The target is a type II toxin-antitoxin system HicB family antitoxin from Thermus.

Target sequence, possibly one domain of the protein: MRVLRFDGSQKRRVYETPMGDGWVQEWPTGRCRAWWEGPGGEREDLGDFPSLEEAYEALEEAFIRRVVEAGLDEEEDDPQSLADPF

Starting nanobody, numbered sequentially along its chain: QWQLVESGGGLVQAGGSLRLSCTASGFTVSRLNMGWYRQTAGNEREWVALILRSGYTVYADSVKGRFTISRDNAKNTVYLQMNSLKPEDTAVYYCTAQDPYGPDGAETYWGQGTPVTVSS

Co-folded model of the target and the binder:
């Protein structure tokens, strides 16, 4: 459910994950604001964006960074240790 | 009017493999963040895997290297390929979906679950 605010903006959670929640606030002009709320309640502001899609991409990039920092990323071959001169 | 239907669960011996399927209706899976959770008797649901709209995948430590989540947009279906199964993987497995552009935002939608039993 979206939360309608006094300034005509709507706020909604677009990520709900074990590593926190991603949020977007969208204004009638199309401007968006995005932030991440960590599991401890800390907030990481991601800034303003001209569209929902750009806000969503910023949230995804923040999510991926949090996955890497937590050591939960898929262990792919290290490019340096597997670098082939071909 | 949306629905998530899991299938593919069953009884398998340790070391074996299963592939779970989750078919969505009322949603287009390429627009969704989708995932799998599992629940053993008497415990809370445990996250297993997530696949984002972009195709990015992430796994719980307990299944990394053994399980693979994937998506087939033409069939509107998400899969969980489970290899090298262990008795501790015994659980009911639930498909989940979140539509960040939907009217409810990222509210998590749940399937009814498909049971998996791994015998030793």
């Amino acid at each position: 459910m979206r939360v309608l605010r006094f300034d005509g903006s709507q706020k909604r959670r677009v990520y709900e994950t074990p590593m926190g929640d991603g949020w977007v606030q969208e204004w009638p002009t199309g401007r968006c604001r995005a932030w991440w709320e960590g599991p401890g309640g800390e907030r990481e502001d991601l800034g303003d964006f001209p569209s929902l899609e750009e806000a969503y991409e910023a949230l995804e990039e923040a999510f991926i960074r949090r996955v890497v920092e937590a050591g939960l990323d898929e262990e792919e071959d290290d490019p340096q240790s597997l670098a082939d001169p071909f | 009017q949306w629905q998530l239907v899991e299938s593919g669960g069953g009884l398998v011996q340790a070391g074996g493999s299963l592939r779970l399927s989750c078919t969505a209706s009322g949603f287009t899976v390429s627009r969704l963040n989708m995932g799998w959770y599992r629940q053993t008797a008497g415990n809370e649901r445990e996250w297993v895997a997530l696949i984002l709209r972009s195709g990015y995948t992430v796994y719980a430590d307990s299944v990394k290297g053994r399980f693979t989540i994937s998506r087939d947009n033409a069939k509107n279906t998400v899969y969980l390929q489970m290899n090298s199964l262990k008795p501790e993987d015994t659980a009911v497995y639930y498909c989940t979906a979140q539509d960040p552009y939907g009217p409810d935002g990222a509210e998590t939608y749940w399937g009814q679950g498909t049971p998996v039993t791994v015998s030793s």

Every structure and binding outcome here is a computed prediction, not a measurement.

Round 1 combines S54Y and Y59H in the binder's CDR2 and is predicted to weaken binding. Ser54 originally hydrogen-bonds to target Glu60, while Tyr59 only grazes target Leu72 and Glu74. The mutant cannot be placed reliably on the target, so the cause is uncertain and neither mutation can be blamed alone. The starting nanobody remains the working design.

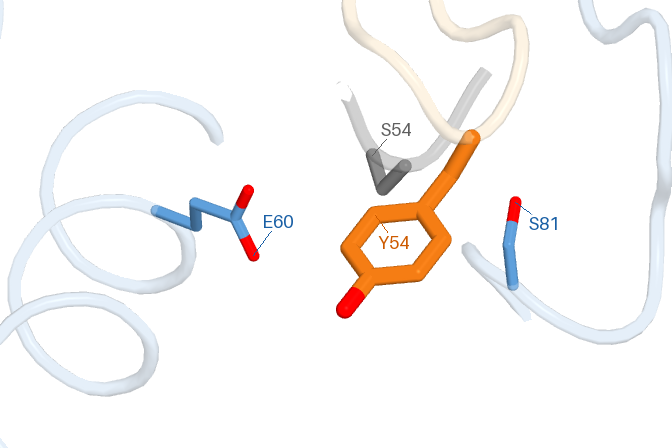
S54Y near target Glu60 and Ser81, with the old side chain in gray, the new one in orange and target residues in blue. Throughout, dashed lines are the polar contacts of just the one model drawn; the text goes by what most predictions agree on, which may be fewer bonds.

Round 2 tries Q98R in CDR3, giving a poorer predicted binder. Gln98 rests against target Glu16 and hydrogen-bonds to its backbone. Arginine might seem a natural partner for glutamate, but the mutant yields no trustworthy model to show what it does.

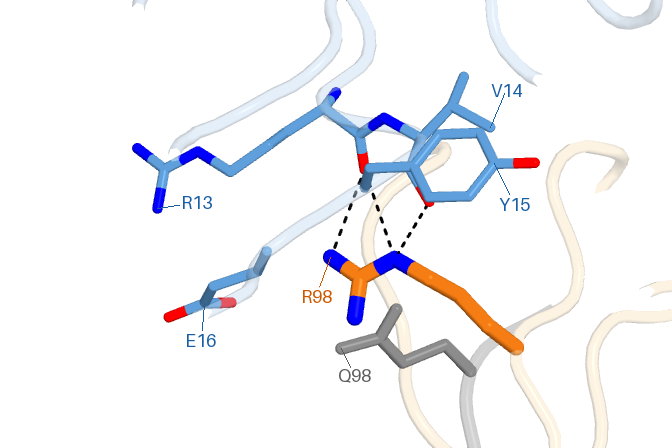
Q98R beside target residues Arg13 to Glu16.

Round 3 pairs N33M in CDR1 with V58A in CDR2, and predicted binding is stronger. Position 33 trades a hydrogen bond to target Tyr56 for packing against target Tyr15 and Thr17. Ala58 keeps only Val67 of the target residues that valine touched, giving up Phe63 and Leu72, while binder Tyr59 gains a backbone hydrogen bond with target Leu72. The smaller side chain may let the backbones approach, although either mutation could supply the benefit. Both enter the working design.

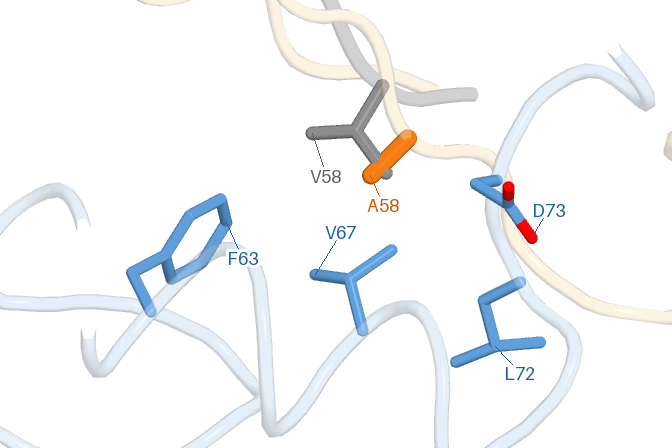
V58A with target Phe63, Val67, Leu72 and Asp73.

In round 4, the CDR2 mutation T57Y is expected to reduce affinity. Threonine hardly reaches target Asp73 and Glu74, whereas tyrosine lies against Glu74. Elsewhere, the backbone of binder Pro103 loses a hydrogen bond to target Arg2, which may outweigh the new packing.

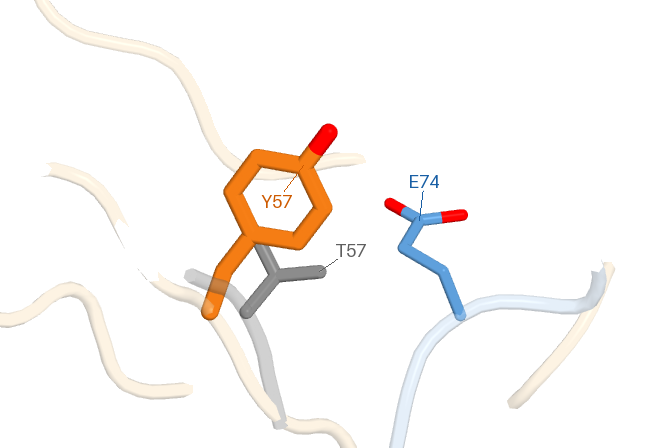
T57Y next to target Glu74.

Round 5 introduces G105H in CDR3 and leaves predicted binding about the same. Both residues merely brush target Arg12 and Arg13, so the added ring appears to find little to grip. Binder Pro100 loses contact with target Val14 at no evident cost, and glycine stays.

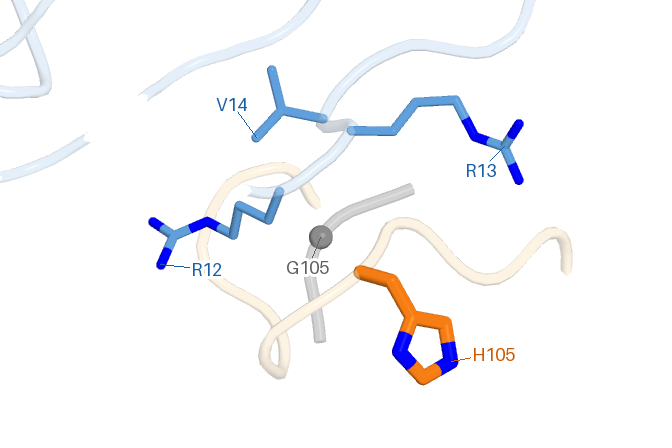
G105H near target Arg12, Arg13 and Val14.

Round 6 makes A106L in CDR3, which is predicted to strengthen binding greatly. Leucine keeps alanine's backbone hydrogen bond with target Arg13 and its packing along Arg13, Val14 and Tyr15, and also reaches Glu16. The backbone pairing probably positions the longer nonpolar side chain to cover more of this target strand. Binder Tyr101 gains contact with target Leu52, while binder Met33 and Pro100 give up some contacts. Leu106 is carried forward.

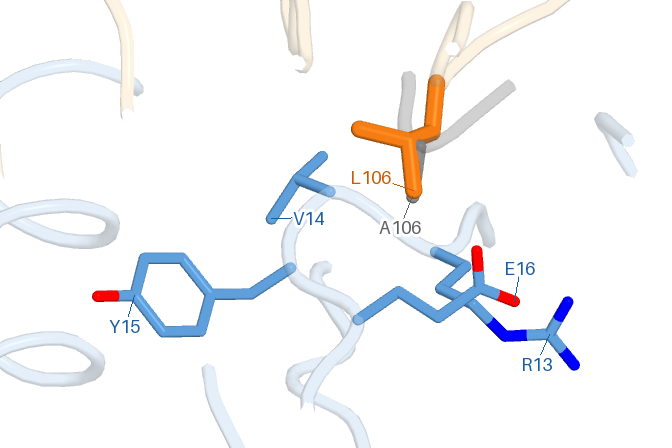
A106L along target Arg13, Val14, Tyr15 and Glu16.

Round 7, Y56V in CDR2, produces a much poorer predicted binder. The binder's Tyr56 spans target Ile64, Val67 and Asp73, but valine reaches only Ile64. Binder Ala58 and Lys64 also lose contacts. Valine seems too short to cover this largely hydrophobic helix face.

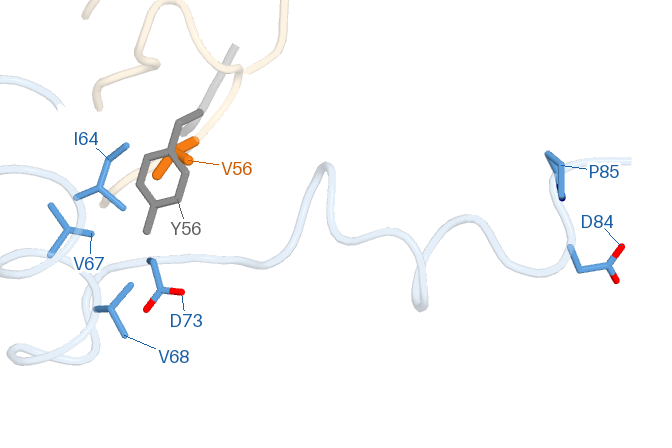
Y56V facing target Ile64, Val67, Val68 and Asp73.

Round 8 tests R53Y in CDR2, and the result is far inferior by the score. Arg53 forms salt bridges with target Glu53 and Glu60 and leans on target Tyr56. The new tyrosine only skims the surface, and binder Tyr101 loses its hydrogen bond to target Glu53. This acidic patch appears to need a positive partner.

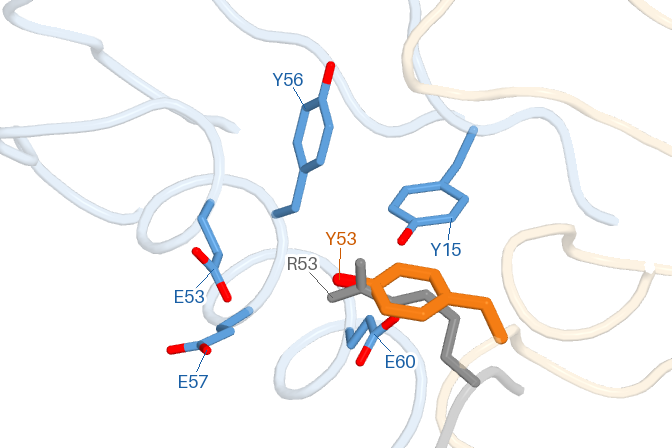
R53Y among target Tyr15, Glu53, Tyr56, Glu57 and Glu60.

With M33H in CDR1, round 9 is expected to reduce affinity sharply. Histidine still touches target Tyr15, as methionine does, but CDR2 contacts shift. Although binder Ser54 gains a hydrogen bond to target Glu60, Arg53 parts from target Glu53 and Tyr56, and binder Leu52 from target Ile64. A rigid, polar ring may be harder to accommodate than flexible methionine.

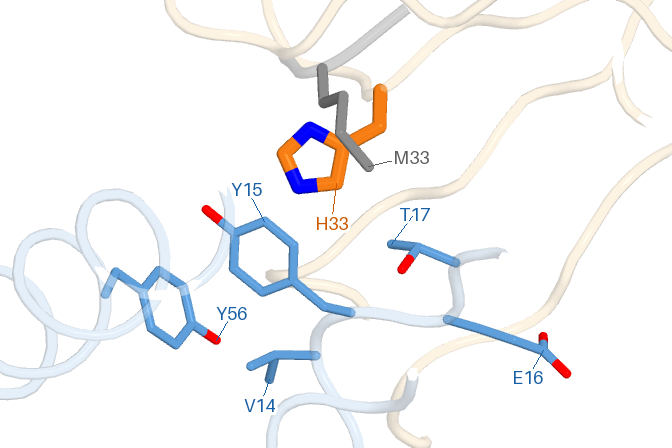
M33H near target Tyr15, Thr17 and Tyr56.

Round 10 makes Y56F in CDR2 and gives a better predicted binder. Phenylalanine retains the contacts with target Ile64, Val67 and Asp73 and adds Val68, while binder Lys64 gains contact with target Glu75. Read alongside round 7, this suggests that the helix favors a large ring, preferably without a polar hydroxyl. Phe56 joins the working design.

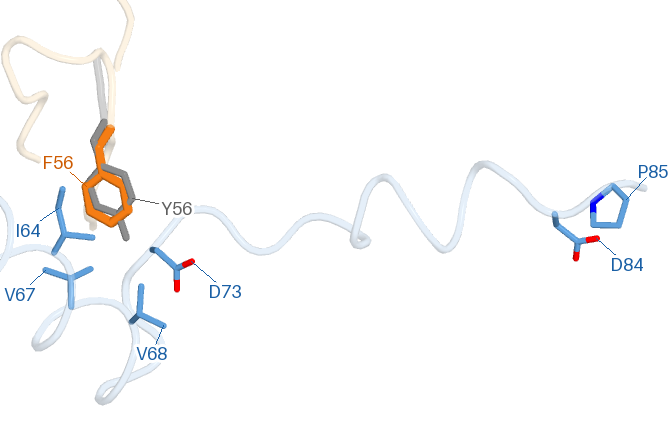
Y56F facing target Ile64, Val67, Val68 and Asp73.

In round 11, L106I makes predicted binding much weaker. Isoleucine keeps the same backbone bond and touches the same target residues, so local contacts do not explain the drop. Farther away, binder Leu50 loses target Phe63, and Arg53 loses target Tyr56 and Glu60. Branching next to the backbone may alter how the whole binder sits.

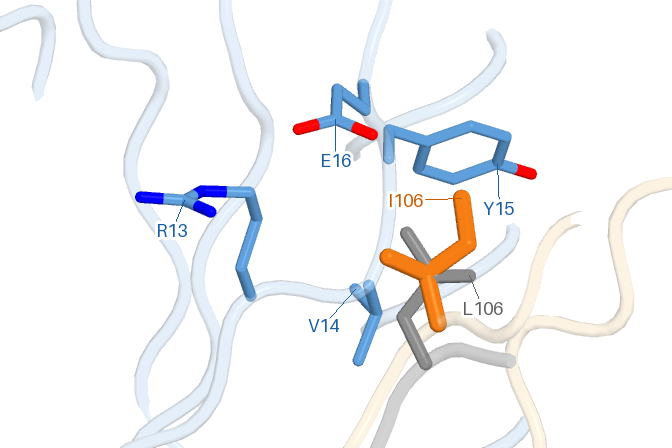
L106I along target residues Arg13 to Glu16.

Round 12 tries R53K, which is predicted to weaken binding. Lysine preserves the charge but loses arginine's salt bridges and its packing against target Tyr56, making only a hydrogen bond from its backbone to target Glu60. Arginine's longer reach and broad guanidinium group probably matter as well as its charge.

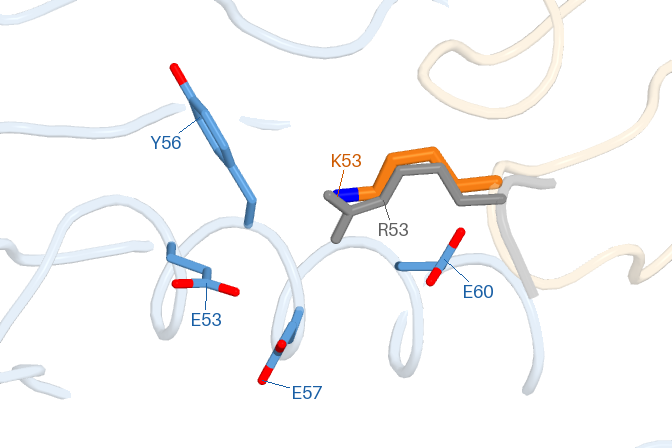
R53K with target Glu53, Tyr56, Glu57 and Glu60.

Round 13, D104E in CDR3, is essentially level by the score. Aspartate scarcely meets target Arg2, and glutamate finds no lasting partner, consistent with a position that contributes little. Asp104 is retained.

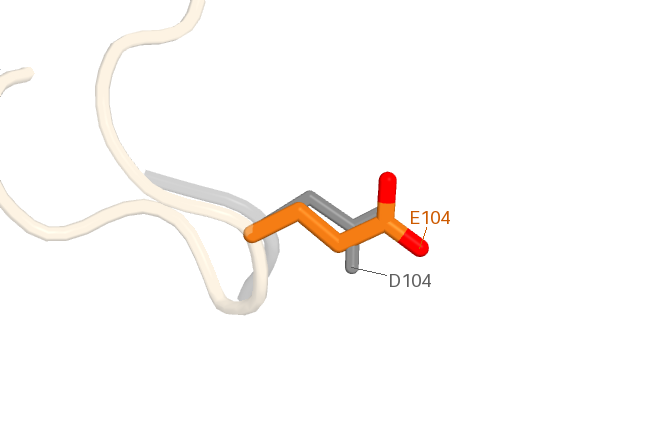
D104E with the old binder overlaid on the new pose and no target residue close enough to draw.

Round 14 places Y59L in CDR2, with no appreciable change in expected affinity. Leucine, like tyrosine, lies against target Glu74 and pairs its backbone with that of target Leu72. Such a bond needs no particular side chain, which may explain the tolerance. The working design keeps Tyr59.

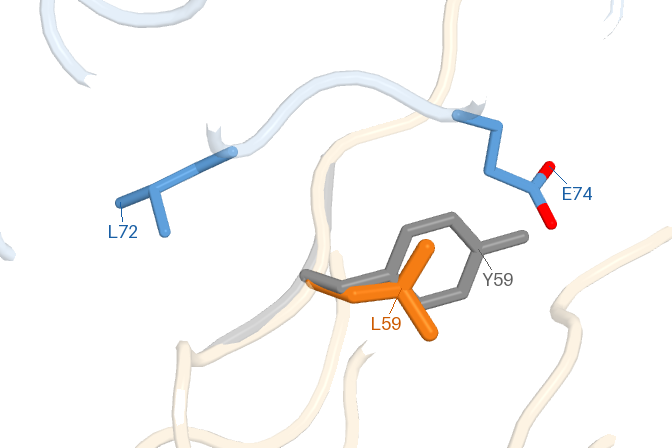
Y59L beside target Leu72 and Glu74.

Round 15 combines M33L in CDR1 with G105V in CDR3, and the pair is inferior by the score. Leu33 maintains the contact with target Tyr15, while Val105 makes no stable contact. Binder Leu106 loses its backbone bond to target Arg13, and Phe56 exchanges target Val68 for Phe63. Valine may distort the neighboring backbone, but the two mutations' effects cannot be separated.

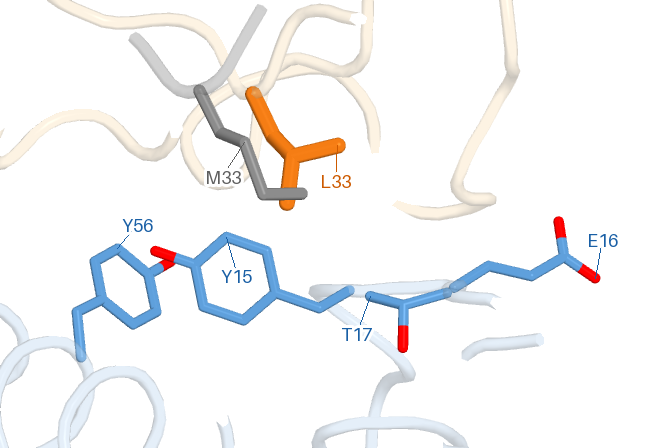
M33L near target Tyr15, Glu16, Thr17 and Tyr56.

After Y59F in round 16, predicted binding is about unchanged. The backbone bond with target Leu72 and the packing against target Glu74 both persist, so the hydroxyl appears dispensable. The mutation is not adopted.

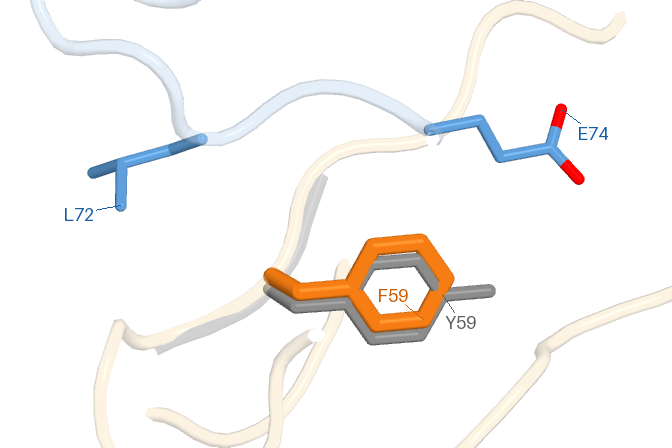
Y59F beside target Leu72 and Glu74.

Round 17 repeats R53Y, now alongside Phe56, and yields a much poorer predicted binder. Tyrosine replaces the salt bridges with no steady contact, and binder Pro100 and Tyr101 lose interactions with the same target helix. As in round 8, a neutral ring seems ill suited to these glutamates.

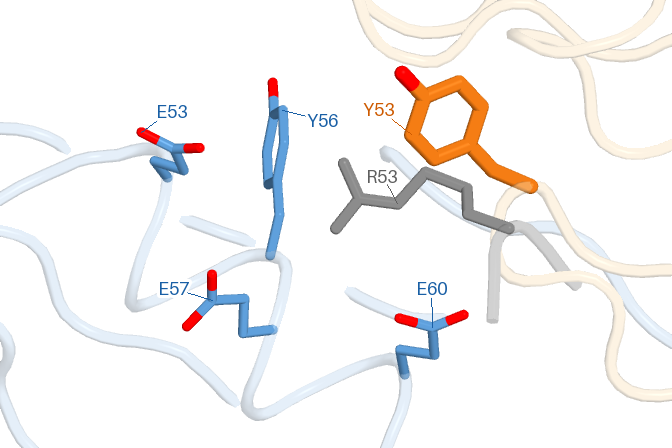
R53Y with target Glu53, Tyr56, Glu57 and Glu60.

Round 18 introduces L106E, which is expected to reduce affinity greatly. The backbone bond and packing with target Arg13 survive, but packing against target Val14, Tyr15 and Glu16 disappears. A carboxylate is costly to bury and may be repelled by Glu16, even with an arginine nearby.

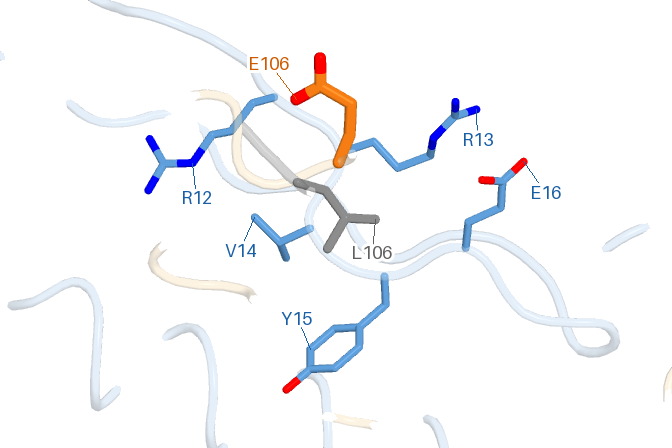
L106E along target residues Arg12 to Glu16.

In round 19, L106S is predicted to weaken binding. Serine holds the backbone bond with target Arg13 but packs only against target Val14, and binder Arg53 loses its salt bridges. A small polar side chain probably covers too little of the strand, though the contacts do not explain why it costs less than isoleucine.

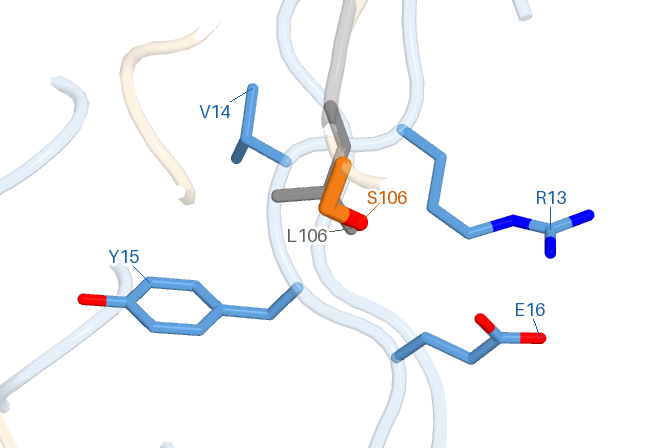
L106S along target residues Arg13 to Glu16.

The best design overall is the working design from round 10. It carries N33M, V58A, A106L and Y56F, has a confidently modeled interface, and is a far better predicted binder than the starting nanobody.

Final sequence: QWQLVESGGGLVQAGGSLRLSCTASGFTVSRLMMGWYRQTAGNEREWVALILRSGFTAYADSVKGRFTISRDNAKNTVYLQMNSLKPEDTAVYYCTAQDPYGPDGLETYWGQGTPVTVSS

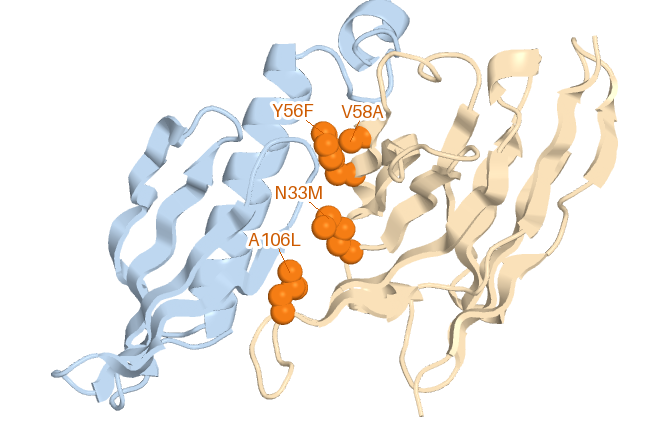
The final complex, with the target in pale blue, the binder in pale orange and the side chains that differ from the start as orange spheres.

The predictions favor a binder that matches three surfaces of this target. Along the target strand from Arg13 to Glu16, they favor leucine at binder position 106, combining a backbone hydrogen bond with nonpolar packing, and glutamine nearby at 98. At the target's acidic Glu53 and Glu60, they favor arginine at binder position 53. Over the hydrophobic helix face formed by target Phe63, Ile64, Val67 and Val68, they favor phenylalanine at binder position 56, accompanied in the model by binder Leu50 and Leu52. Binder Met33 and Ala58 are favored as a pair, and position 59 keeps its backbone bond to target Leu72 with tyrosine, phenylalanine or leucine.

The changes predicted to cost most are isoleucine or glutamate at binder position 106, tyrosine at 53, valine at 56 and histidine at 33. Small residues at 106 and lysine at 53 are also disfavored, while the single mutations at the peripheral positions 104 and 105 offer no predicted gain. At the positions that carry the modeled interface, a side chain appears to need a fitting shape as well as suitable charge or hydrophobicity.